Biochemist: The target is the copper chaperone PCu(A)C from Deinococcus peraridilitoris, possibly just one domain of it: MAAALAAVSPQASAQVRTPTMSPLQLQPTANGVMLVTTMTPRGAADTLQRAFVARHATNMLLCDPRCKPVNELPLGNPTAFGPSTSHRVIVGGKFQPGQKLHFIMQFASGVSVVEAVVTPNAP

The starting binder is a nanobody: QVQLVESGGGLVQAGGSLRLSCAASGFTYSLYVVHWYRQAPGKEREWVAAIVEPYGFIHYADSVKGRFTISRDNAKNTVYLQMNSLKPEDTAVYYCNVQEYRGGSTSDNYWGQGTQVTVSS

This is the structural model for those sequences.
């Protein structure tokens, strides 16, 4: 009797379609912290539609060279976030060194939860 | 560890409604995301909607906004996907997926077996 082992399991790793990100750093600003990372969309271009951190106001800015608040940030190729870039995400409030923040990032392609650690004194 | 059972799929006429359920058990950590994905024959798996617990943040794919609603019943540890105004293009196997975050750089992914939704014209 040949065992039919055709049972296909969908437990293969999820086809993650949200951008990859370099390790997340949080650089101090006058009124909070700024996200420092590089986001790389998968295959197609993507859009960061919202970024949340619980209990904190979050703003997305597009800068050229002056910054203005935007409702979404286009992502194409690798997109750098941080000071001296066109793409900025700022989290308002007071933070302690070593504090962990979970960003809930909503992309056109899906949702990612990523952890960053506040390092106000950059090494 | 986390076990997921989807239910509620079936055959429905275009314009109709279905409610999918994802019953989840075995959580170790408080921070997790429940996603709905779908996969039509010959297509890649497509993200549909998500709810981030414990905060209750909800996000939808553009193709389903205004028609689908994700919700959670805390007493039953069940996440629902209410699908209204269904179209033949919504025909797919729908999967519940949980990402559970233990902290640090890793998360664990858990998938259900899927439930078939067929929308006839």
């Amino acid at each position: 009797m040949a065992a039919a082992l055709a049972a296909v399991s969908p437990q293969a790793s999820a086809q993650v379609r949200t951008p990859t990100m370099s390790p997340l750093q949080l650089q101090p600003t006058a009124n909070g912290v700024m996200l420092v990372t590089t986001m790389t969309p998968r295959g197609a271009a993507d859009t960061l539609q919202r970024a949340f951190v619980a209990r904190h106001a979050t703003n997305m800015l597009l800068c050229d060279p002056r910054c203005k608040p935007v409702n979404e940030l286009p992502l194409g190729n690798p997109t750098a976030f941080g000071p001296s870039t066109s793409h900025r995400v700022i989290v308002g409030g007071k933070f302690q060194p070593g504090q962990k923040l979970h960003f809930i990032m909503q992309f056109a392609s899906g949702v990612s939860v990523v952890e960053a650690v506040v390092t106000p004194n950059a090494p | 560890q986390v076990q997921l059972v989807e239910s509620g799929g079936g055959l429905v006429q275009a314009g109709g409604s279905l409610r999918l359920s994802c019953a989840a058990s075995g959580f170790t950590y408080s921070l997790y995301v429940v996603h709905w994905y779908r996969q039509a024959p010959g297509k890649e798996r497509e993200w549909v909607a998500a709810i981030v617990e414990p905060y209750g943040f909800i996000h939808y794919a553009d193709s389903v906004k205004g028609r689908f609603t994700i919700s959670r019943d805390n007493a039953k540890n069940t996440v629902y996907l209410q699908m209204n105004s269904l179209k033949p293009e919504d025909t797919a196997v729908y999967y519940c997926n949980v990402q559970e975050y233990r902290g640090g750089s890793t998360s664990d992914n858990y998938w259900g077996q899927g439930t078939q939704v067929t929308v006839s014209s």

Where does it sit?

Structural biologist: Mainly on the target's strands, around F52, H102, I104, V111 and V113. Binder L31 and V33 in CDR1 meet target V113, while binder H35 and framework W47 meet target V111. CDR2 covers target I104, and CDR3 reaches target E115. Numbering is sequential along each chain, not an antibody scheme. Nothing here is measured; every structure and every effect on binding is a model's prediction.

Biochemist: Each design edits the baseline, the best binder so far. Would H to F at position 35, V to L at position 52 and G to N at position 103 hurt binding?

Structural biologist: Yes, they're predicted to hurt badly, leaving no reliable placement on the target. Binder H35 and V52 lay against target V111 and I104, and binder G103 grazed target E115. All three grow, so crowding is plausible, but none can be singled out.

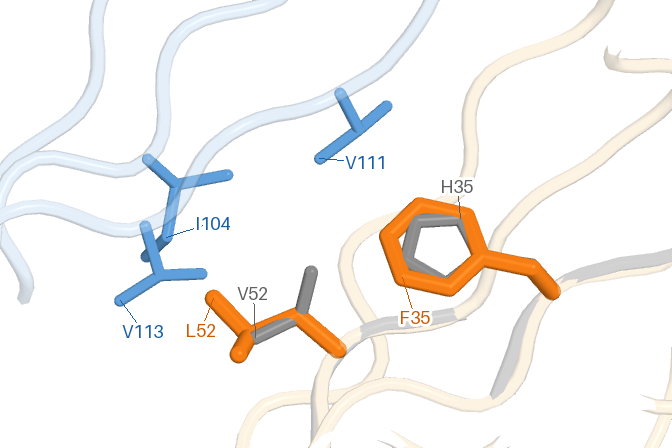
Binder edits V52L and H35F on the earlier pose near target I104, V111 and V113, with old side chains gray, new ones orange and target residues blue. Only one of the repeated predictions is pictured each time, with dashes for its possible hydrogen bonds; the text follows the consensus of the predictions, so the two can differ.

Biochemist: Does F to S at position 57 favour binding or disfavour it?

Structural biologist: Favours it strongly, in the prediction. This CDR2 ring rested on target F52 and I104, whereas serine only brushes I104. However, binder V33 now reaches target V111, and binder H35 and Y37 hydrogen-bond to the backbone of target V111 and S109. Removing the ring may let the nanobody seat better. This becomes the baseline.

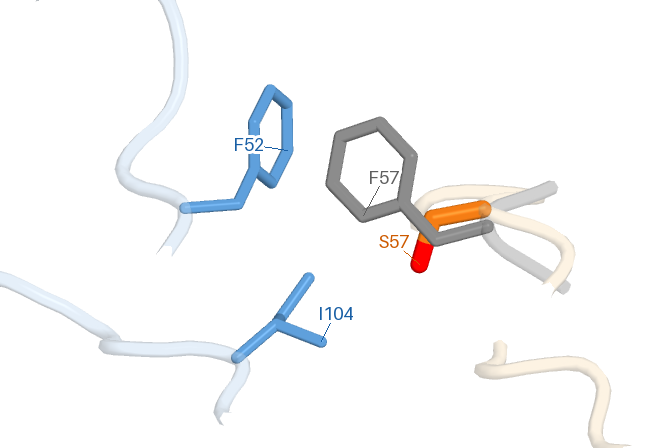
Binder edit F57S near target F52 and I104.

Biochemist: Do V to T at position 33, Q to F at position 99 and G to P at position 104 leave the target bound more firmly?

Structural biologist: No, far less firmly, the model suggests, with no convincing complex. Binder V33 touched target V111, and in CDR3, Q99 touched target V16 and G104 skimmed target E115. Added polarity, bulk or proline's rigidity could each be responsible.

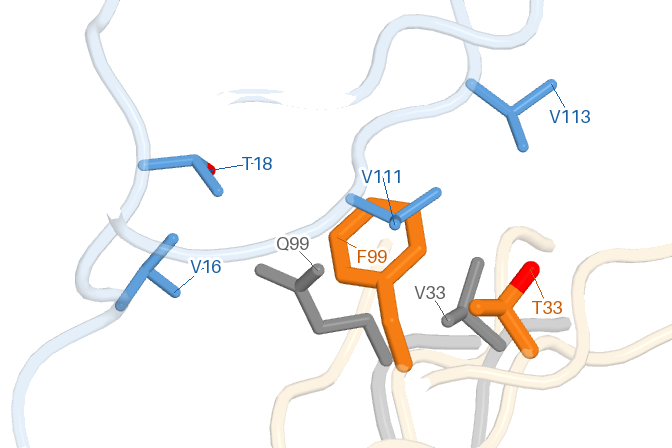
Binder edits Q99F and V33T on the earlier pose near target V16, T18, V111 and V113.

Biochemist: Does a design with E to S at position 53, S to R at position 57 and N to D at position 109 hold on more tightly?

Structural biologist: Seemingly yes, by the prediction. Binder R57 regains target F52 and I104, D109 in CDR3 keeps asparagine's contact with target V16, and position 53 has no lasting contact either way. Binder V33 and V52 gain target V113 as binder Y101 loses it. Credit can't be divided, and all three edits enter the baseline.

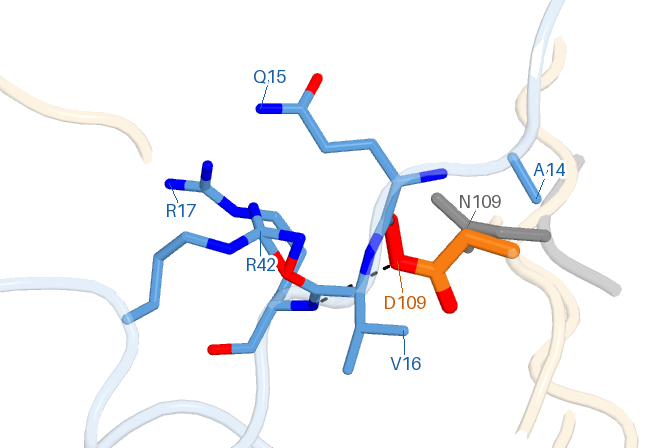
Binder edit N109D near target V16, R17 and R42.

Biochemist: Would L to Q at position 31, R to K at position 57 and D to S at position 109 weaken binding?

Structural biologist: Yes, a large loss is predicted, with no dependable binding arrangement. Binder L31 lay against target H102 and V113, where polar glutamine may fit poorly. But the residues meeting target F52, I104 and V16 change too.

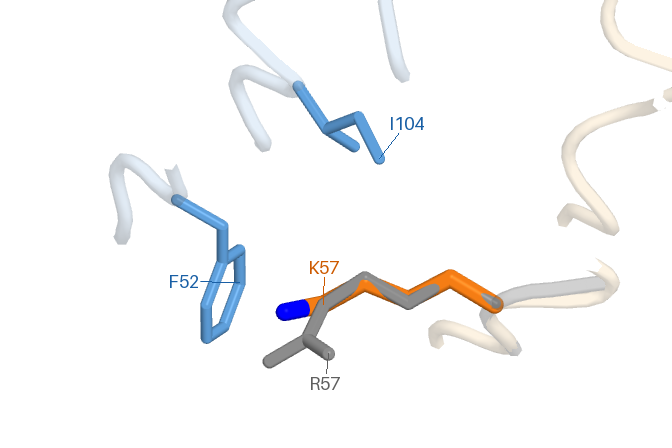
Binder edit R57K on the earlier pose near target F52 and I104.

Biochemist: Do R to K at position 57, Q to L at position 99 and D to I at position 109 favour binding or disfavour it?

Structural biologist: Disfavour it heavily; the model can't settle on a complex. Binder Q99 hydrogen-bonded to target T18 and S112, which leucine's side chain cannot do. Losing the charge beside target V16, or swapping arginine for lysine, could also contribute.

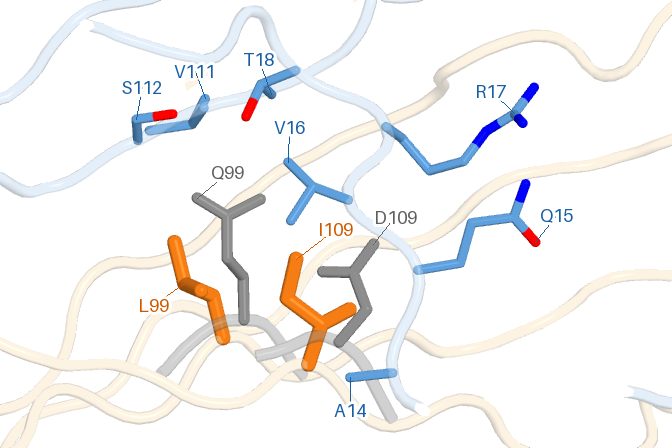
Binder edits D109I and Q99L on the earlier pose near target V16, R17, T18 and S112.

Biochemist: I'm curious whether H to N at position 35, Y to W at position 101 and D to Y at position 109 give firmer binding.

Structural biologist: No, it's predicted to be less firm. Binder N35 keeps the hydrogen bond to target V111's backbone but loses histidine's snug fit against G110 and V111. In CDR3, W101 keeps target E115 but loses V114, and Y109 leaves target V16. Any of these losses could matter.

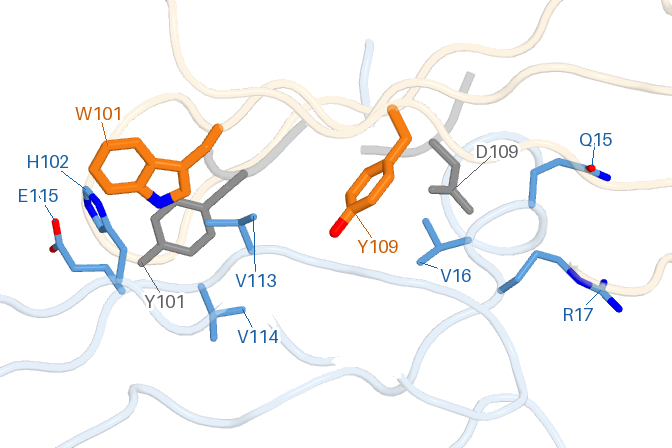
Binder edits Y101W and D109Y near target V16, R17, V114 and E115.

Biochemist: With R to D at position 57, S to A at position 107 and D to N at position 109, is the hold tighter?

Structural biologist: Seemingly not; the predicted grip loosens sharply. Binder positions 57 and 109 keep their partners and 107 has no steady one, so their contacts explain little. Elsewhere, binder Q99 loses its hydrogen bonds to target T18 and S112, which may outweigh binder Y101 regaining target V113.

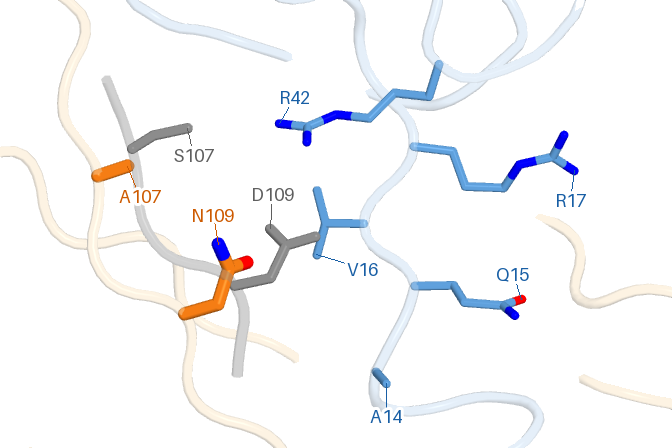
Binder edits D109N and S107A near target V16, R17 and R42.

Biochemist: Would D to F at position 109 alone hurt?

Structural biologist: Yes, it's predicted to hurt. The ring leans on target R17 instead of V16, binder Q99 loses the same hydrogen bonds, and binder V33 leaves target S112. A small acid probably suits this arginine-bearing spot better than a bulky ring.

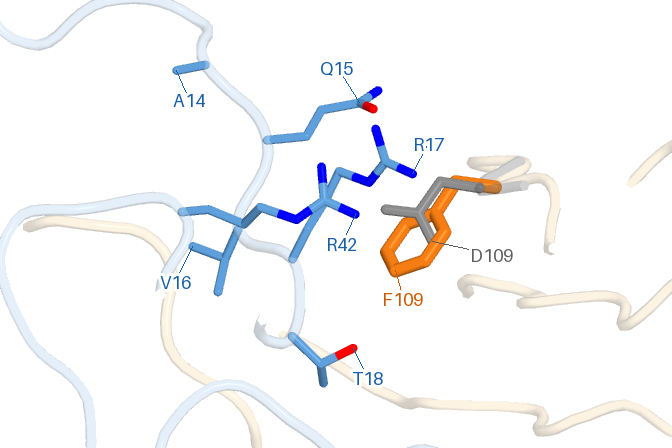
Binder edit D109F near target V16, R17, T18 and R42.

Biochemist: Which way do V to I at position 34, V to T at position 52 and R to S at position 57 push binding?

Structural biologist: They favour it, according to the model. Binder I34, like the valine, makes no steady target contact. Binder T52 keeps target V113 but releases I104, and S57 only skims target F52 and I104. Meanwhile, binder D109 gains a salt bridge to target R17, perhaps through a shift in seating. The three carry forward together as the baseline.

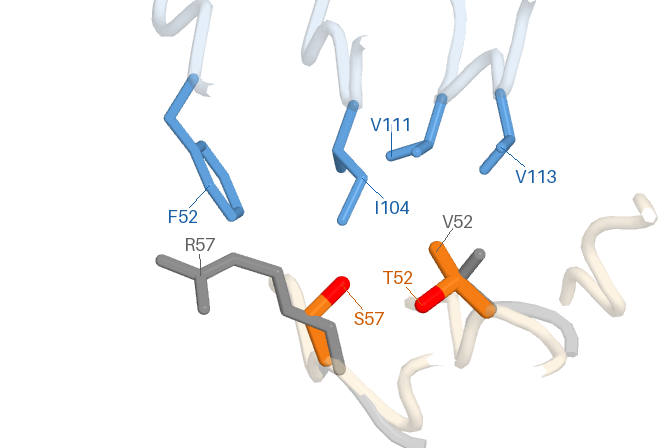
Binder edits V52T and R57S near target F52, I104 and V113.

Biochemist: Does S to Y at position 105 leave the target more firmly bound?

Structural biologist: No, much less firmly, in the prediction. This CDR3 serine sat against target S22 and P23. Tyrosine keeps those and adds L24, but binder Q99 loses its hydrogen bond to target S112. The larger ring may displace the loop, costing more than its extra contact gains.

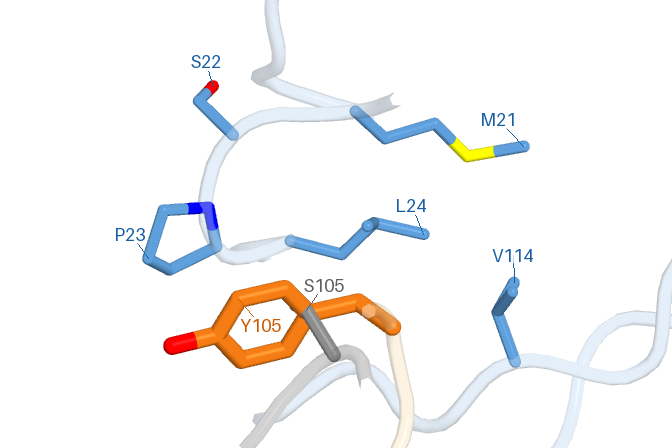
Binder edit S105Y near target S22, P23 and L24.

Biochemist: Does the design with H to Q at position 35 hold on more tightly?

Structural biologist: Seemingly not; its predicted grip stays similar. Glutamine gives up the ring's close fit against target G110 and V111 but preserves the hydrogen bond to V111's backbone, which may be what matters most. The baseline keeps histidine.

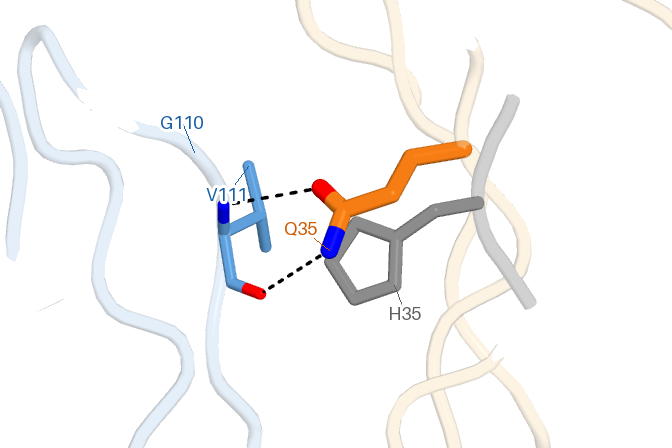
Binder edit H35Q near target G110 and V111.

Biochemist: Would Y to F at position 32 hurt how the binder sticks?

Structural biologist: No, the model expects no real effect. Either CDR1 ring only grazes target V113, so the hydroxyl appears to contribute little. Tyrosine stays.

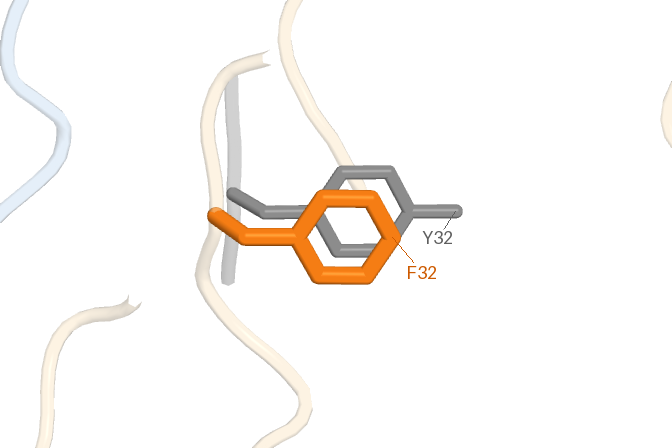
Binder edit Y32F, with no target residue close enough to draw.

Biochemist: Does T to M at position 52 favour binding or disfavour it?

Structural biologist: Disfavours it severely, with no trustworthy complex predicted. Binder T52 sat against target V113. The space probably suits short, branched threonine or valine but not longer methionine, which also fits the earlier design containing leucine here.

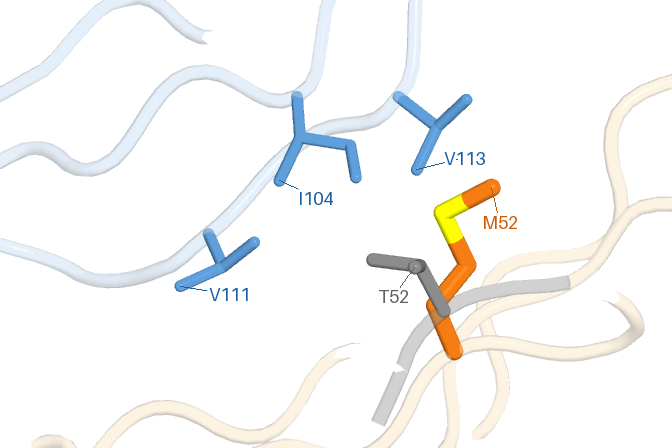
Binder edit T52M near target I104, V111 and V113.

Biochemist: Is binding firmer with Y to A at position 32, S to N at position 57 and D to E at position 109?

Structural biologist: No, it's modelled as far less firm. Binder D109 formed salt bridges with target R17 and R42, whereas glutamate hardly reaches R17. Binder A32 still grazes target V113, and N57 meets target I104 as binder Y55 loses it. Binder Q99's bond to target S112 also goes. The lost bridges are plausible culprits, though not isolated.

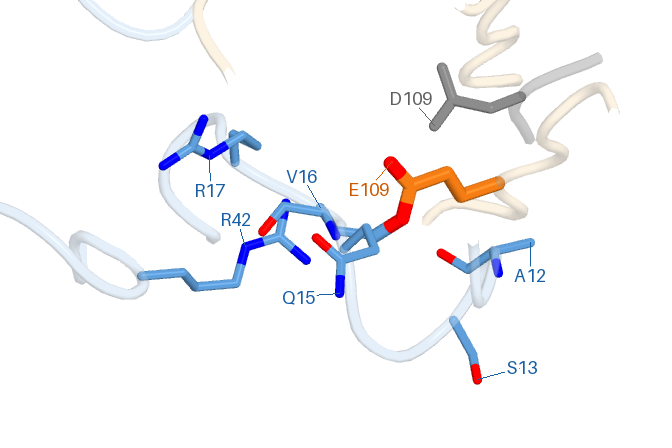
Binder edit D109E near target R17 and R42.

Biochemist: Do L to I at position 31, Y to F at position 101 and D to E at position 109 tighten the hold?

Structural biologist: Seemingly not; the modelled grip loosens. Binder I31 keeps target H102 and V113, and F101 adds both to its contacts. Binder E109 bridges to target R17 but not R42, while binder V33 and T52 lose target V113. Keeping the charge may not be enough when the acid lengthens.

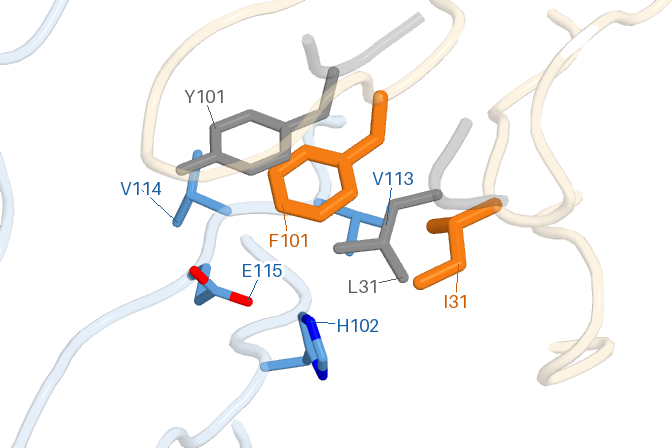
Binder edits Y101F and L31I near target H102, V113, V114 and E115.

Biochemist: Would Y to I at position 101 hurt?

Structural biologist: Yes, it's expected to. Tyrosine lay along target V114 and E115, while isoleucine meets V113 instead. Binder G104 gains a backbone hydrogen bond to target E115, but binder S105 leaves target S22 and P23, suggesting that tyrosine helps position CDR3.

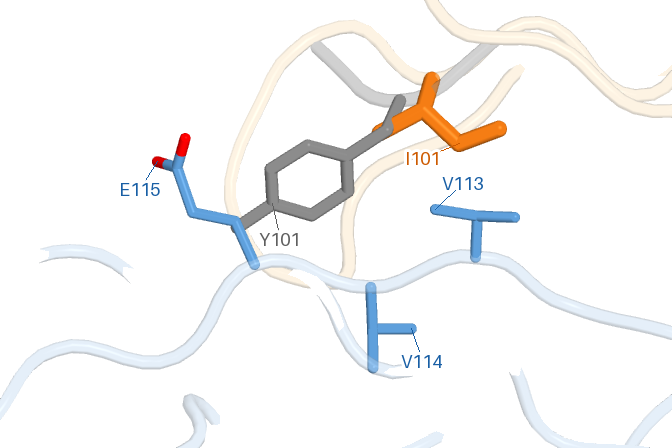
Binder edit Y101I near target V113, V114 and E115.

Biochemist: Does Y to F at position 101, by itself, favour binding or disfavour it?

Structural biologist: Disfavours it, the model says. The ring trades target E115 for S112 and V113, binder L31 loses target V113, and binder S105 loses target P23. The hydroxyl may help orient the ring, although no hydrogen bond from it is evident in the baseline.

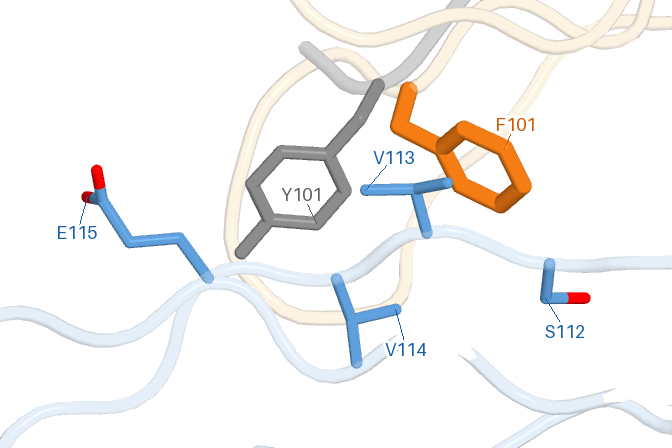
Binder edit Y101F near target S112, V113, V114 and E115.

Biochemist: So which design is best overall?

Structural biologist: The baseline with I34, T52, S53, S57 and D109. It is predicted to bind far better than the starting nanobody, with a confidently modelled interface: QVQLVESGGGLVQAGGSLRLSCAASGFTYSLYVIHWYRQAPGKEREWVAAITSPYGSIHYADSVKGRFTISRDNAKNTVYLQMNSLKPEDTAVYYCNVQEYRGGSTSDDYWGQGTQVTVSS

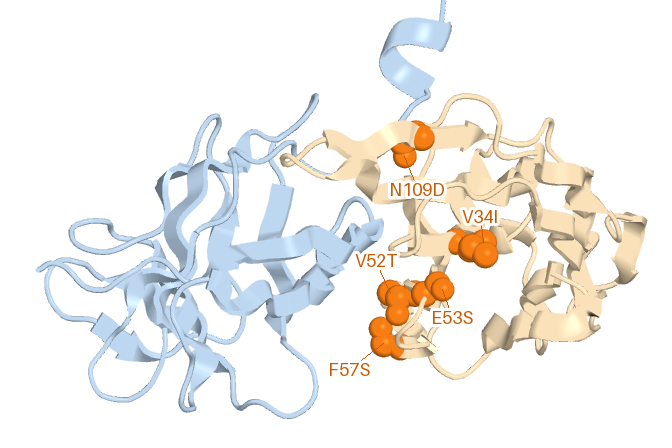
The final complex, with the target pale blue, the binder pale orange and side chains that differ from the start as orange spheres.

Biochemist: What does this target want from a binder?

Structural biologist: The predictions favour covering target V111 and V113 with largely nonpolar side chains: binder L31, V33, W47 and A50, plus a short, branched residue at 52. Around them, binder H35 and Y37 hydrogen-bond to the target's backbone, with glutamine tolerated at 35, and binder Y55 and H59 bond to target H102, R50 and Q106. Serine is favoured over phenylalanine at binder position 57.

In CDR3, they favour Q99 bonding to target T18 and S112, tyrosine at 101 along target V114 and E115, a small residue at 105 beside target S22 and P23, and aspartate at 109 between target R17 and R42.

Judging from single edits, avoid methionine at binder position 52, tyrosine at 105, phenylalanine at 109, and isoleucine or phenylalanine at 101. Nonpolar replacements for Q99 and glutamate at 109 also look unfavourable, though they appear only alongside other edits.